Researcher: The target is a bacterial PASTA domain-containing protein, or possibly one domain of it. Its sequence: MEELTAQNEQLTADLEDQRAEVERLTGDNEDLADQVSTLEEANAELTERIEQILDEVDAALVPAPDLVGGTAEAAAAQAEENGWVLVQIPTASDGAEPGTVLSQSPPAGTPMLSGSALAIGVASQPEAPPPSDAGTVFESSGTGPGTLDTFVLEGGTRHAVIYSFTGEGRHTVSVVDADGSTVLRLVDVNGTKEGATHIPLTGTYALKVDVGDDVDWQLQVVRLP

The starting 63-residue minibinder: SDKIEKYLTLYAYGLGYILIFFKKNGKWYLPDEEDVPVDEELVERIYERYKNRGIVYLQDVKQ

Predicted starting complex, target first:
């Protein structure tokens, strides 16, 4: 009888300890749920503000015209009218009259901001010097991945990279500093593609090309007028 | 880790910096809202939306 009474007293004490622990854990769980709810509400509000900013950006955009099949001269007039920076990429062609636009980036109908780069592939005789000889900062071509030689982006001017890739897969071009650390990803495109993008940097850098081993590429860094 | 891993910058000549996101401890943030993470799917959609328009830049930061 006394041995059973002592066991009942110990079991009762153990139950009370467990009950107290359940109450503590229940309170902690409720506090965590409240914290989650608060963060979810803040996240939703932040997302709405970001989407509102993006809608304002899109509303300020002008649709890219359809330039393919026209002349580089007409494309330049459109770019001047809309405040776009036109980047012309000489493209050897057997069949097209020199100055014919063979390709464009971004595509027709794509919304563009004033000051954005518009790249066109322009039919030319093979190996015509690019107009950018006065403004070329760096150029290279190759196959497969690599880190390229350094170049200097001078202050007081704007710069762009003009790119061309031939091959499948994802292609990236990053800016690396003198220590070899990645600073900026300039280009992230898929498949055979050409285009241009601004380089919002000043100083000494290099380009790092990440493409498939069989992908041919051409890169040109230019000073913009 | 408290180090910034990446930036995603939405920048246009004429407008300047529109949005800047940074990634820290596997989560994306705005500079002025470091208490509240931004959904990674949203950041990815922004990048895909603008990557070919010359106004978005993705930077990996030295560890």
């Amino acid at each position: 009888m006394e041995e059973l009474t002592a066991q009942n007293e110990q079991l009762t004490a153990d139950l009370e300890d467990q009950r107290a622990e359940v109450e503590r854990l229940t309170g902690d769980n409720e506090d965590l749920a409240d914290q989650v709810s608060t963060l979810e509400e803040a996240n939703a509000e932040l997302t709405e503000r970001i989407e509102q900013i993006l809608d304002e950006v899109d509303a300020a955009l002008v649709p890219a015209p359809d330039l393919v099949g026209g002349t580089a001269e007409a494309a330049a007039a459109q770019a001047e009218e809309n405040g776009w920076v036109l980047v012309q990429i000489p493209t050897a062609s057997d069949g097209a009259e020199p100055g014919t636009v063979l390709s464009q980036s971004p595509p027709a109908g794509t919304p563009m901001l004033s000051g954005s780069a518009l790249a066109i592939g322009v039919a030319s005789q093979p190996e015509a010097p690019p107009p950018s000889d006065a403004g070329t900062v760096f150029e290279s071509s190759g196959t497969g991945p690599g880190t390229l030689d350094t170049f200097v982006l001078e202050g007081g001017t704007r710069h762009a990279v003009i790119y061309s890739f031939t091959g499948e897969g994802r292609h990236t071009v990053s800016v690396v500093d003198a220590d070899g650390s990645t600073v900026l990803r300039l280009v992230d495109v898929n498949g055979t593609k050409e285009g241009a993008t601004h380089i919002p940097l000043t100083g000494t850098y290099a380009l790092k090309v990440d493409v498939g081993d069989d992908v041919d590429w051409q890169l040109q860094v230019v000073r913009l007028p | 880790s408290d180090k910034i891993e990446k930036y995603l910058t939405l920048y246009a000549y004429g407008l300047g910096y529109i949005l800047i996101f940074f990634k820290k401890n596997g989560k994306w943030y705005l500079p002025d809202e470091e208490d509240v993470p931004v959904d990674e799917e949203l950041v990815e959609r922004i990048y895909e939306r603008y990557k070919n328009r010359g106004i978005v830049y993705l930077q990996d930061v030295k560890q």

Where does it sit?

Modeller: Along a target helix with a hydrophobic face and charged edges, and across neighbouring strands and loops. All structures and binding changes here are computed, not measured.

Researcher: The binder's Tyr17, on its second strand, has no lasting target contact. Would a Y17K mutant be predicted to lose grip?

Modeller: No, its predicted grip tightens. Lys17 forms a salt bridge with the target's Glu56, and that charge pairing probably helps. The binder's Leu15 also trades target Leu113 for contacts along the helix. This becomes the best design so far.

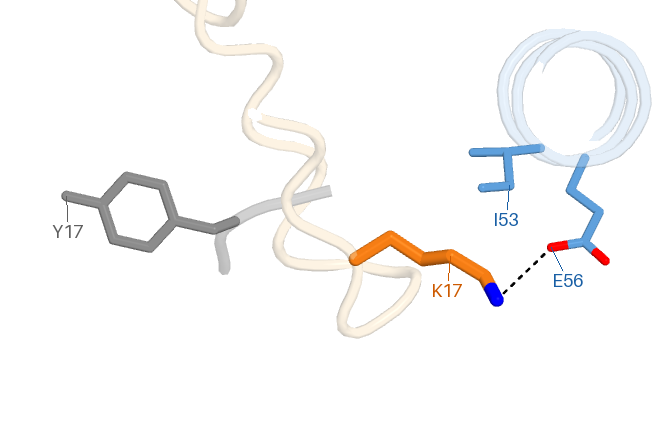
Y17K near target Ile53 and Glu56, with the old binder laid onto the new pose, the old side chain gray, the new one orange and target residues blue. Each close-up shows one of several predicted models, with close polar atoms joined by dashes; the description keeps to bonds found in a majority of the models.

Researcher: Consider Y57F. The binder's Tyr57, on its fourth strand, lies against target Leu184, His198 and Pro200, hydrogen bonding to the histidine. Does modelled binding rise, fall or hold?

Modeller: It holds. Phe57 loses His198 but keeps the other contacts, suggesting the ring matters more than the hydroxyl. Tyrosine stays.

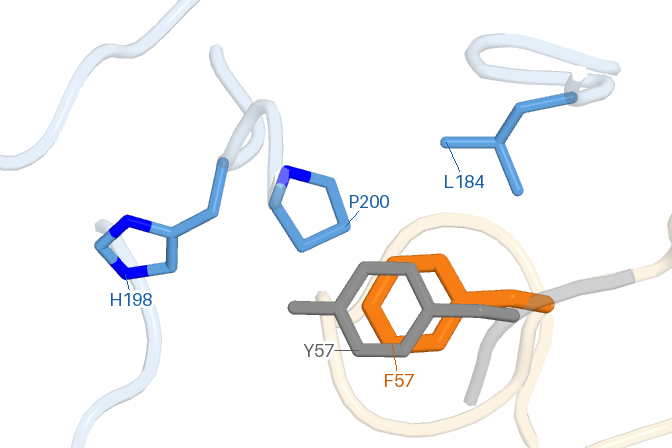
Y57F with target Leu184, His198 and Pro200.

Researcher: I'm thinking about L19K with E33D. The binder's strand residue Leu19 grazes target Ile50 and Ile53, and its loop residue Glu33 rests on Leu46. Worth it?

Modeller: Probably not; predicted binding falls sharply, and the pair is dropped. The mutant has no reliable placement, so its contacts are unknown. A charge facing isoleucines could be costly, but the substitutions are not separated.

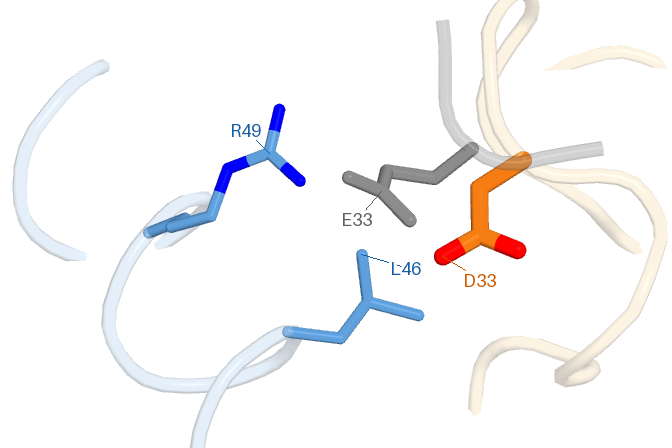
E33D with target Leu46 and Arg49.

Researcher: What is the impact of E33D with K62A? Glu33 meets the target's Leu46, and Lys62, near the binder's end, forms salt bridges with target Asp177 and Asp179.

Modeller: Predicted binding strength decreases, so neither is kept. Asp33 hardly reaches Leu46, Ala62 loses the acidic loop, and the binder's Leu15 leaves the helix. The missing salt bridges are a plausible cause, though not an isolated one.

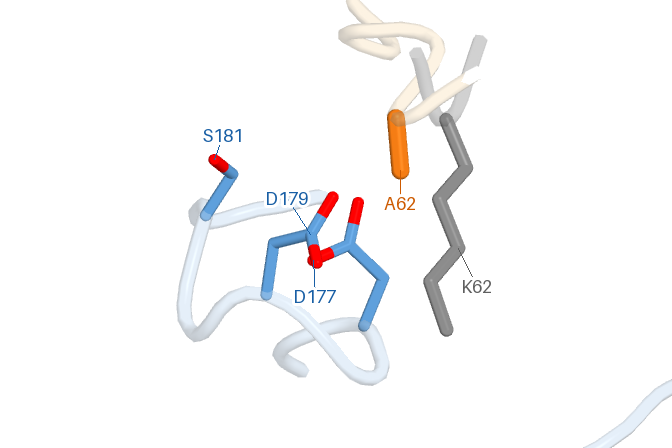
K62A with target Asp177, Asp179 and Ser181.

Researcher: The binder's loop residue Ile55 touches target Leu113. Would I55F loosen the modelled grip?

Modeller: No, the predicted grip stays about the same. Phe55 also reaches the target's Val57 and Leu61, so the ring fits, but the contacts don't explain why nothing is gained. Isoleucine remains.

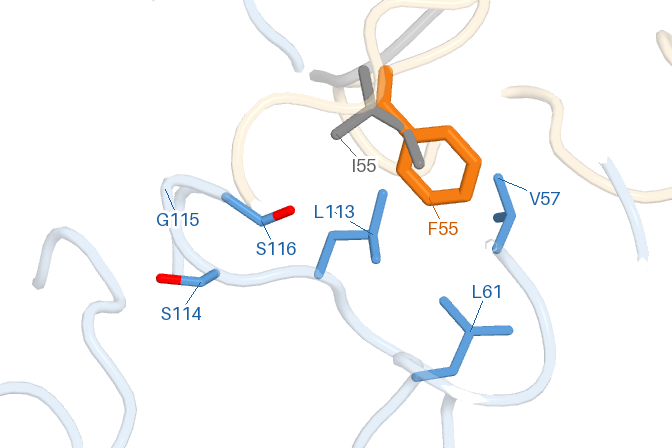
I55F with target Val57, Leu61 and Leu113.

Researcher: Consider D39N, in a binder loop where Asp39 hydrogen bonds to target Asn43. Does it raise, lower or preserve predicted binding?

Modeller: It preserves it. Asn39 only brushes Asn43, so that hydrogen bond seems to contribute little. Aspartate stays.

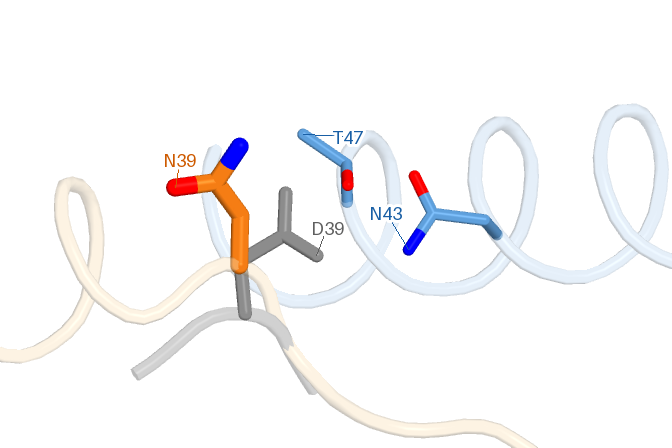
D39N with target Asn43 and Thr47.

Researcher: Are G14N and G54Q worth making together? Both are binder loop glycines, Gly14 just touching target Ser114, and Gly54 skimming Thr197 and His198.

Modeller: Probably, yes. A gain is predicted. Asn14 hydrogen bonds to Ser114's side chain and backbone. Gln54 nestles among target Ser116, Ala117, Ala196, Thr197 and His198, hydrogen bonding to the histidine and both alanine backbones. The amides likely satisfy polar groups that glycine cannot reach, though their shares are unknown. This is now the best design so far.

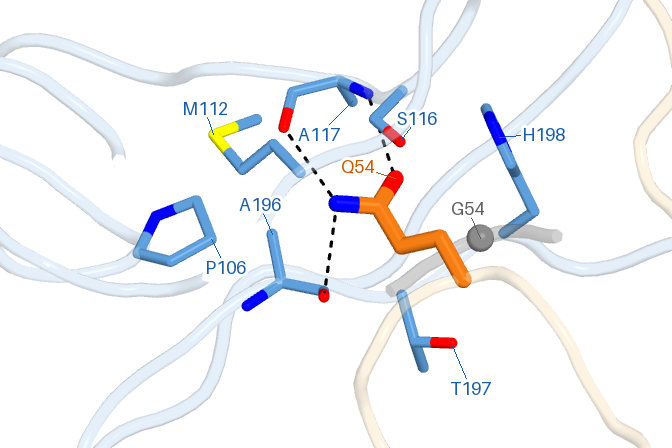
G54Q with target Ser116, Ala117, Ala196, Thr197 and His198.

Researcher: How do D39Q and Q54L affect binding? The binder's Asp39 bonds to target Asn43, and Gln54 occupies the site just described.

Modeller: Predicted binding decreases, and both are discarded. The pose shifts, Gln39 scarcely meets Asn43, and Leu54 turns to the target's Val57. Leucine cannot make glutamine's hydrogen bonds, and position 39 tolerated asparagine, so I suspect Q54L without being able to isolate it.

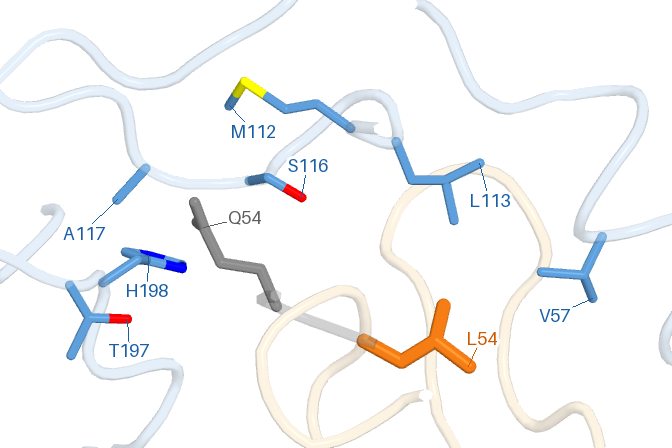
Q54L with target Val57, Ser116, Ala117 and His198.

Researcher: Lys51, on the binder's helix, leans on target Asp188 and forms a salt bridge with it. Would K51V be expected to lose grip?

Modeller: Yes, its predicted grip loosens. Val51 makes only glancing contact, probably being too short and lacking the complementary charge. Lysine stays.

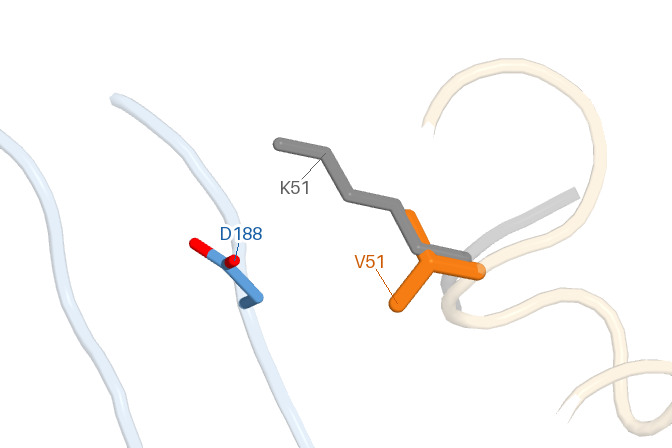
K51V with target Asp188.

Researcher: Consider K17Y with Y57K. The binder's Lys17 touches target Ile53 and pairs with Glu56, while Tyr57 covers His198 and Pro200. Which way does binding go?

Modeller: Far down, in the prediction, so both are rejected. Tyr17 still touches Ile53 and hydrogen bonds to Glu56, but without a charge. Lys57 merely grazes target Pro200 and Leu201. Losing the salt bridge and losing the ring could each contribute.

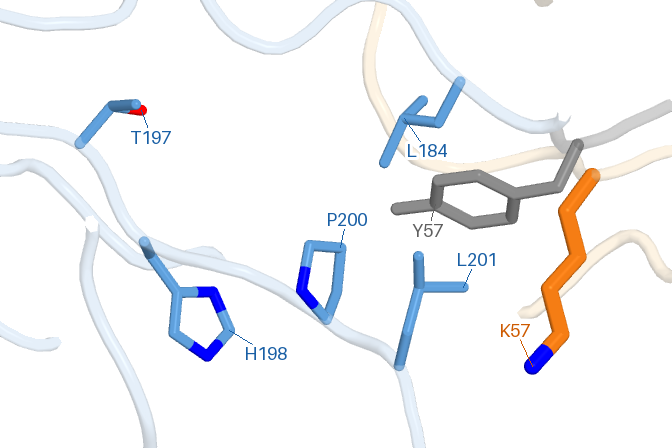
Y57K with target His198, Pro200 and Leu201.

Researcher: What about K17P with K51H, replacing the binder lysines paired with target Glu56 and Asp188? Worth it?

Modeller: Probably not; binding is predicted to fall. Pro17 loses target contact, and His51 touches Asp188 without a salt bridge. Both losses fit a preference for positive charge, and proline may also distort the strand. The lysines remain.

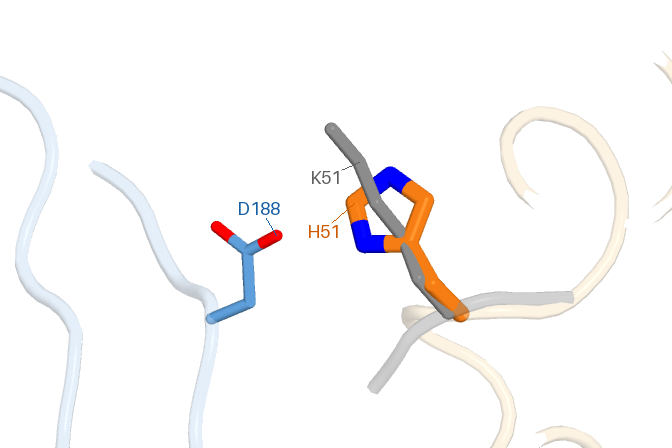
K51H with target Asp188.

Researcher: What is the impact of K6R and L10K, on the binder's first strand? Lys6 has no stable target contact, and Leu10 lightly touches target Leu54 and Val57.

Modeller: Predicted binding decreases, and the mutant is set aside. Neither new residue holds the target, the pose shifts, and the binder's Asn14 loses its side-chain hydrogen bond to target Ser114. Lys10 may disturb hydrophobic packing, but direct contacts explain little.

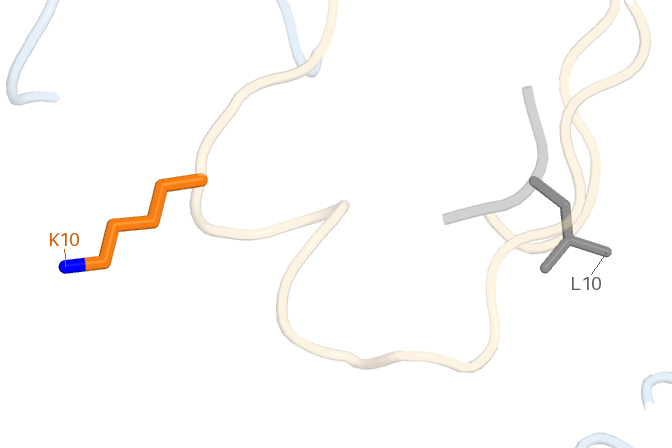
L10K, with the old binder laid onto the new pose and no target residue near enough to draw.

Researcher: The binder's Glu33 and Ile55 touch target Leu46 and Leu113 respectively. Would E33D with I55V weaken the modelled grip?

Modeller: No, it is predicted to stay about level, and neither is adopted. Val55 keeps Leu113, while Asp33 loses contact. E33D therefore looks tolerable, which points toward L19K and K62A in the earlier pairs.

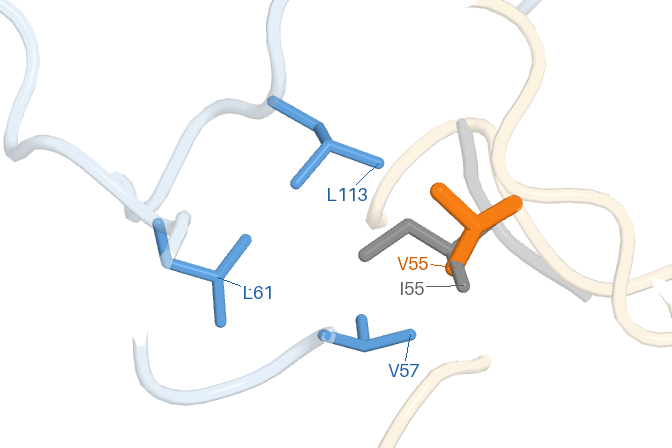
I55V with target Val57, Leu61 and Leu113.

Researcher: Consider Y57K alone, removing the binder's ring from target His198 and Pro200. Does it raise, lower or preserve binding?

Modeller: It lowers predicted binding greatly. Lys57 hydrogen bonds to target Thr197 but gives up the ring's contacts. Since phenylalanine was tolerated, a broad hydrophobic face is probably what this spot needs. Tyrosine stays.

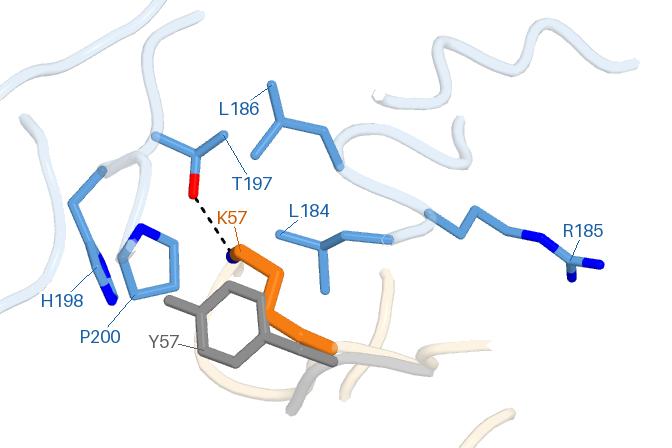
Y57K with target Thr197, His198 and Pro200.

Researcher: I'm thinking about R53M with I55F. In the same binder loop, Arg53 lies on target Pro111 and Ile55 on Leu113. Worth it?

Modeller: Probably, yes; predicted binding improves. Met53 keeps Pro111 and adds target Leu61, while Phe55 spans Val57, Leu61 and Leu113. Together they plausibly cover this hydrophobic patch better. I55F alone was neutral on an earlier design, so the gain may come from methionine or the combination. This becomes the best design so far.

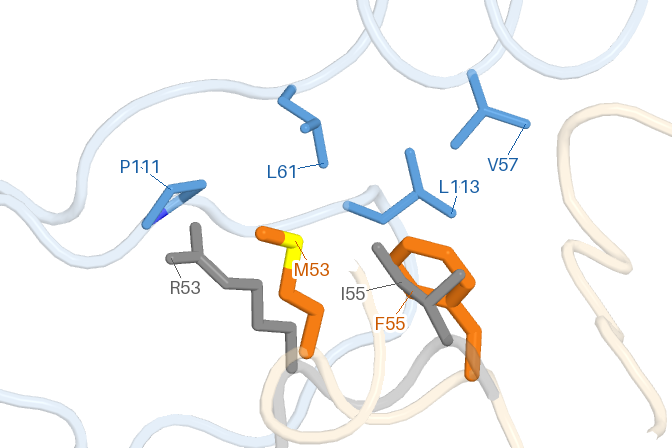
R53M and I55F with target Val57, Leu61, Pro111 and Leu113.

Researcher: What is the impact of Q54D with Y57K? The binder's Gln54 bonds to the backbones of target Ala117 and Ala196, and Tyr57 now rests on Leu184 and Pro200.

Modeller: Predicted binding decreases, so neither is kept. Asp54 hydrogen bonds to target Ser116, His198 and the Ala117 backbone but loses Ala196. Lys57 lies along Leu184, Leu186 and Pro200, bonding to Thr197 and the His198 backbone. These new bonds apparently cannot replace the ring, though Q54D's own effect is unresolved.

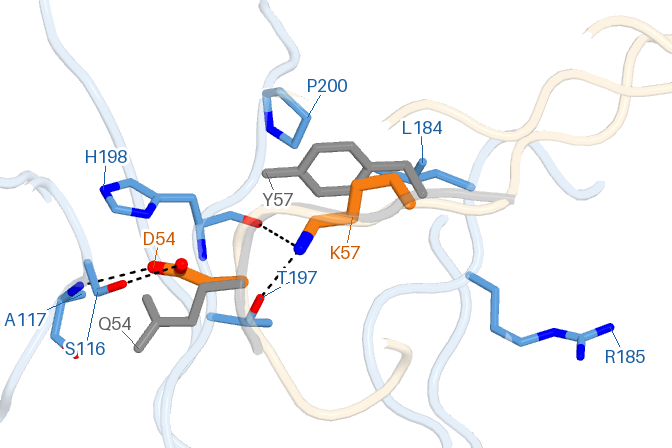
Q54D and Y57K with target Ser116, Ala117, Leu184, Thr197, His198 and Pro200.

Researcher: Which design is best overall?

Modeller: The one carrying G14N, Y17K, R53M, G54Q and I55F, predicted to bind far better than the start, with a confidently modelled interface: SDKIEKYLTLYAYNLGKILIFFKKNGKWYLPDEEDVPVDEELVERIYERYKNMQFVYLQDVKQ

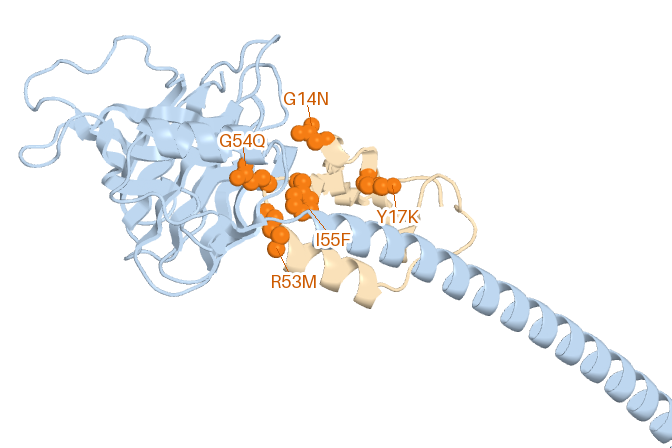
The whole final complex, target pale blue and binder pale orange, with side chains that differ from the start as orange spheres.

Researcher: What does this target want from a binder?

Modeller: The predictions favor hydrophobic cover along its helix, from Leu46 to Val57, supplied by binder Leu15, Leu19, Phe21, Leu30, Val36, Val38, Leu42, Ile46 and Tyr50, mostly untested by substitution. Binder Met53 and Phe55 extend that cover to target Leu61, Pro111 and Leu113, and position 57 prefers an aromatic ring against Leu184 and Pro200.

They also favor lysines at binder positions 17, 51 and 62, facing target Glu56, Asp188 and the Asp177/Asp179 loop, and amides at 14 and 54, bonding to target Ser114 and the Ala117 and Ala196 backbones. Binder positions 33 and 39 appear to accept conservative changes. The predictions argue against removing those lysines, placing lysine at 57 and, less certainly, placing it at 10 or 19 or making position 54 hydrophobic.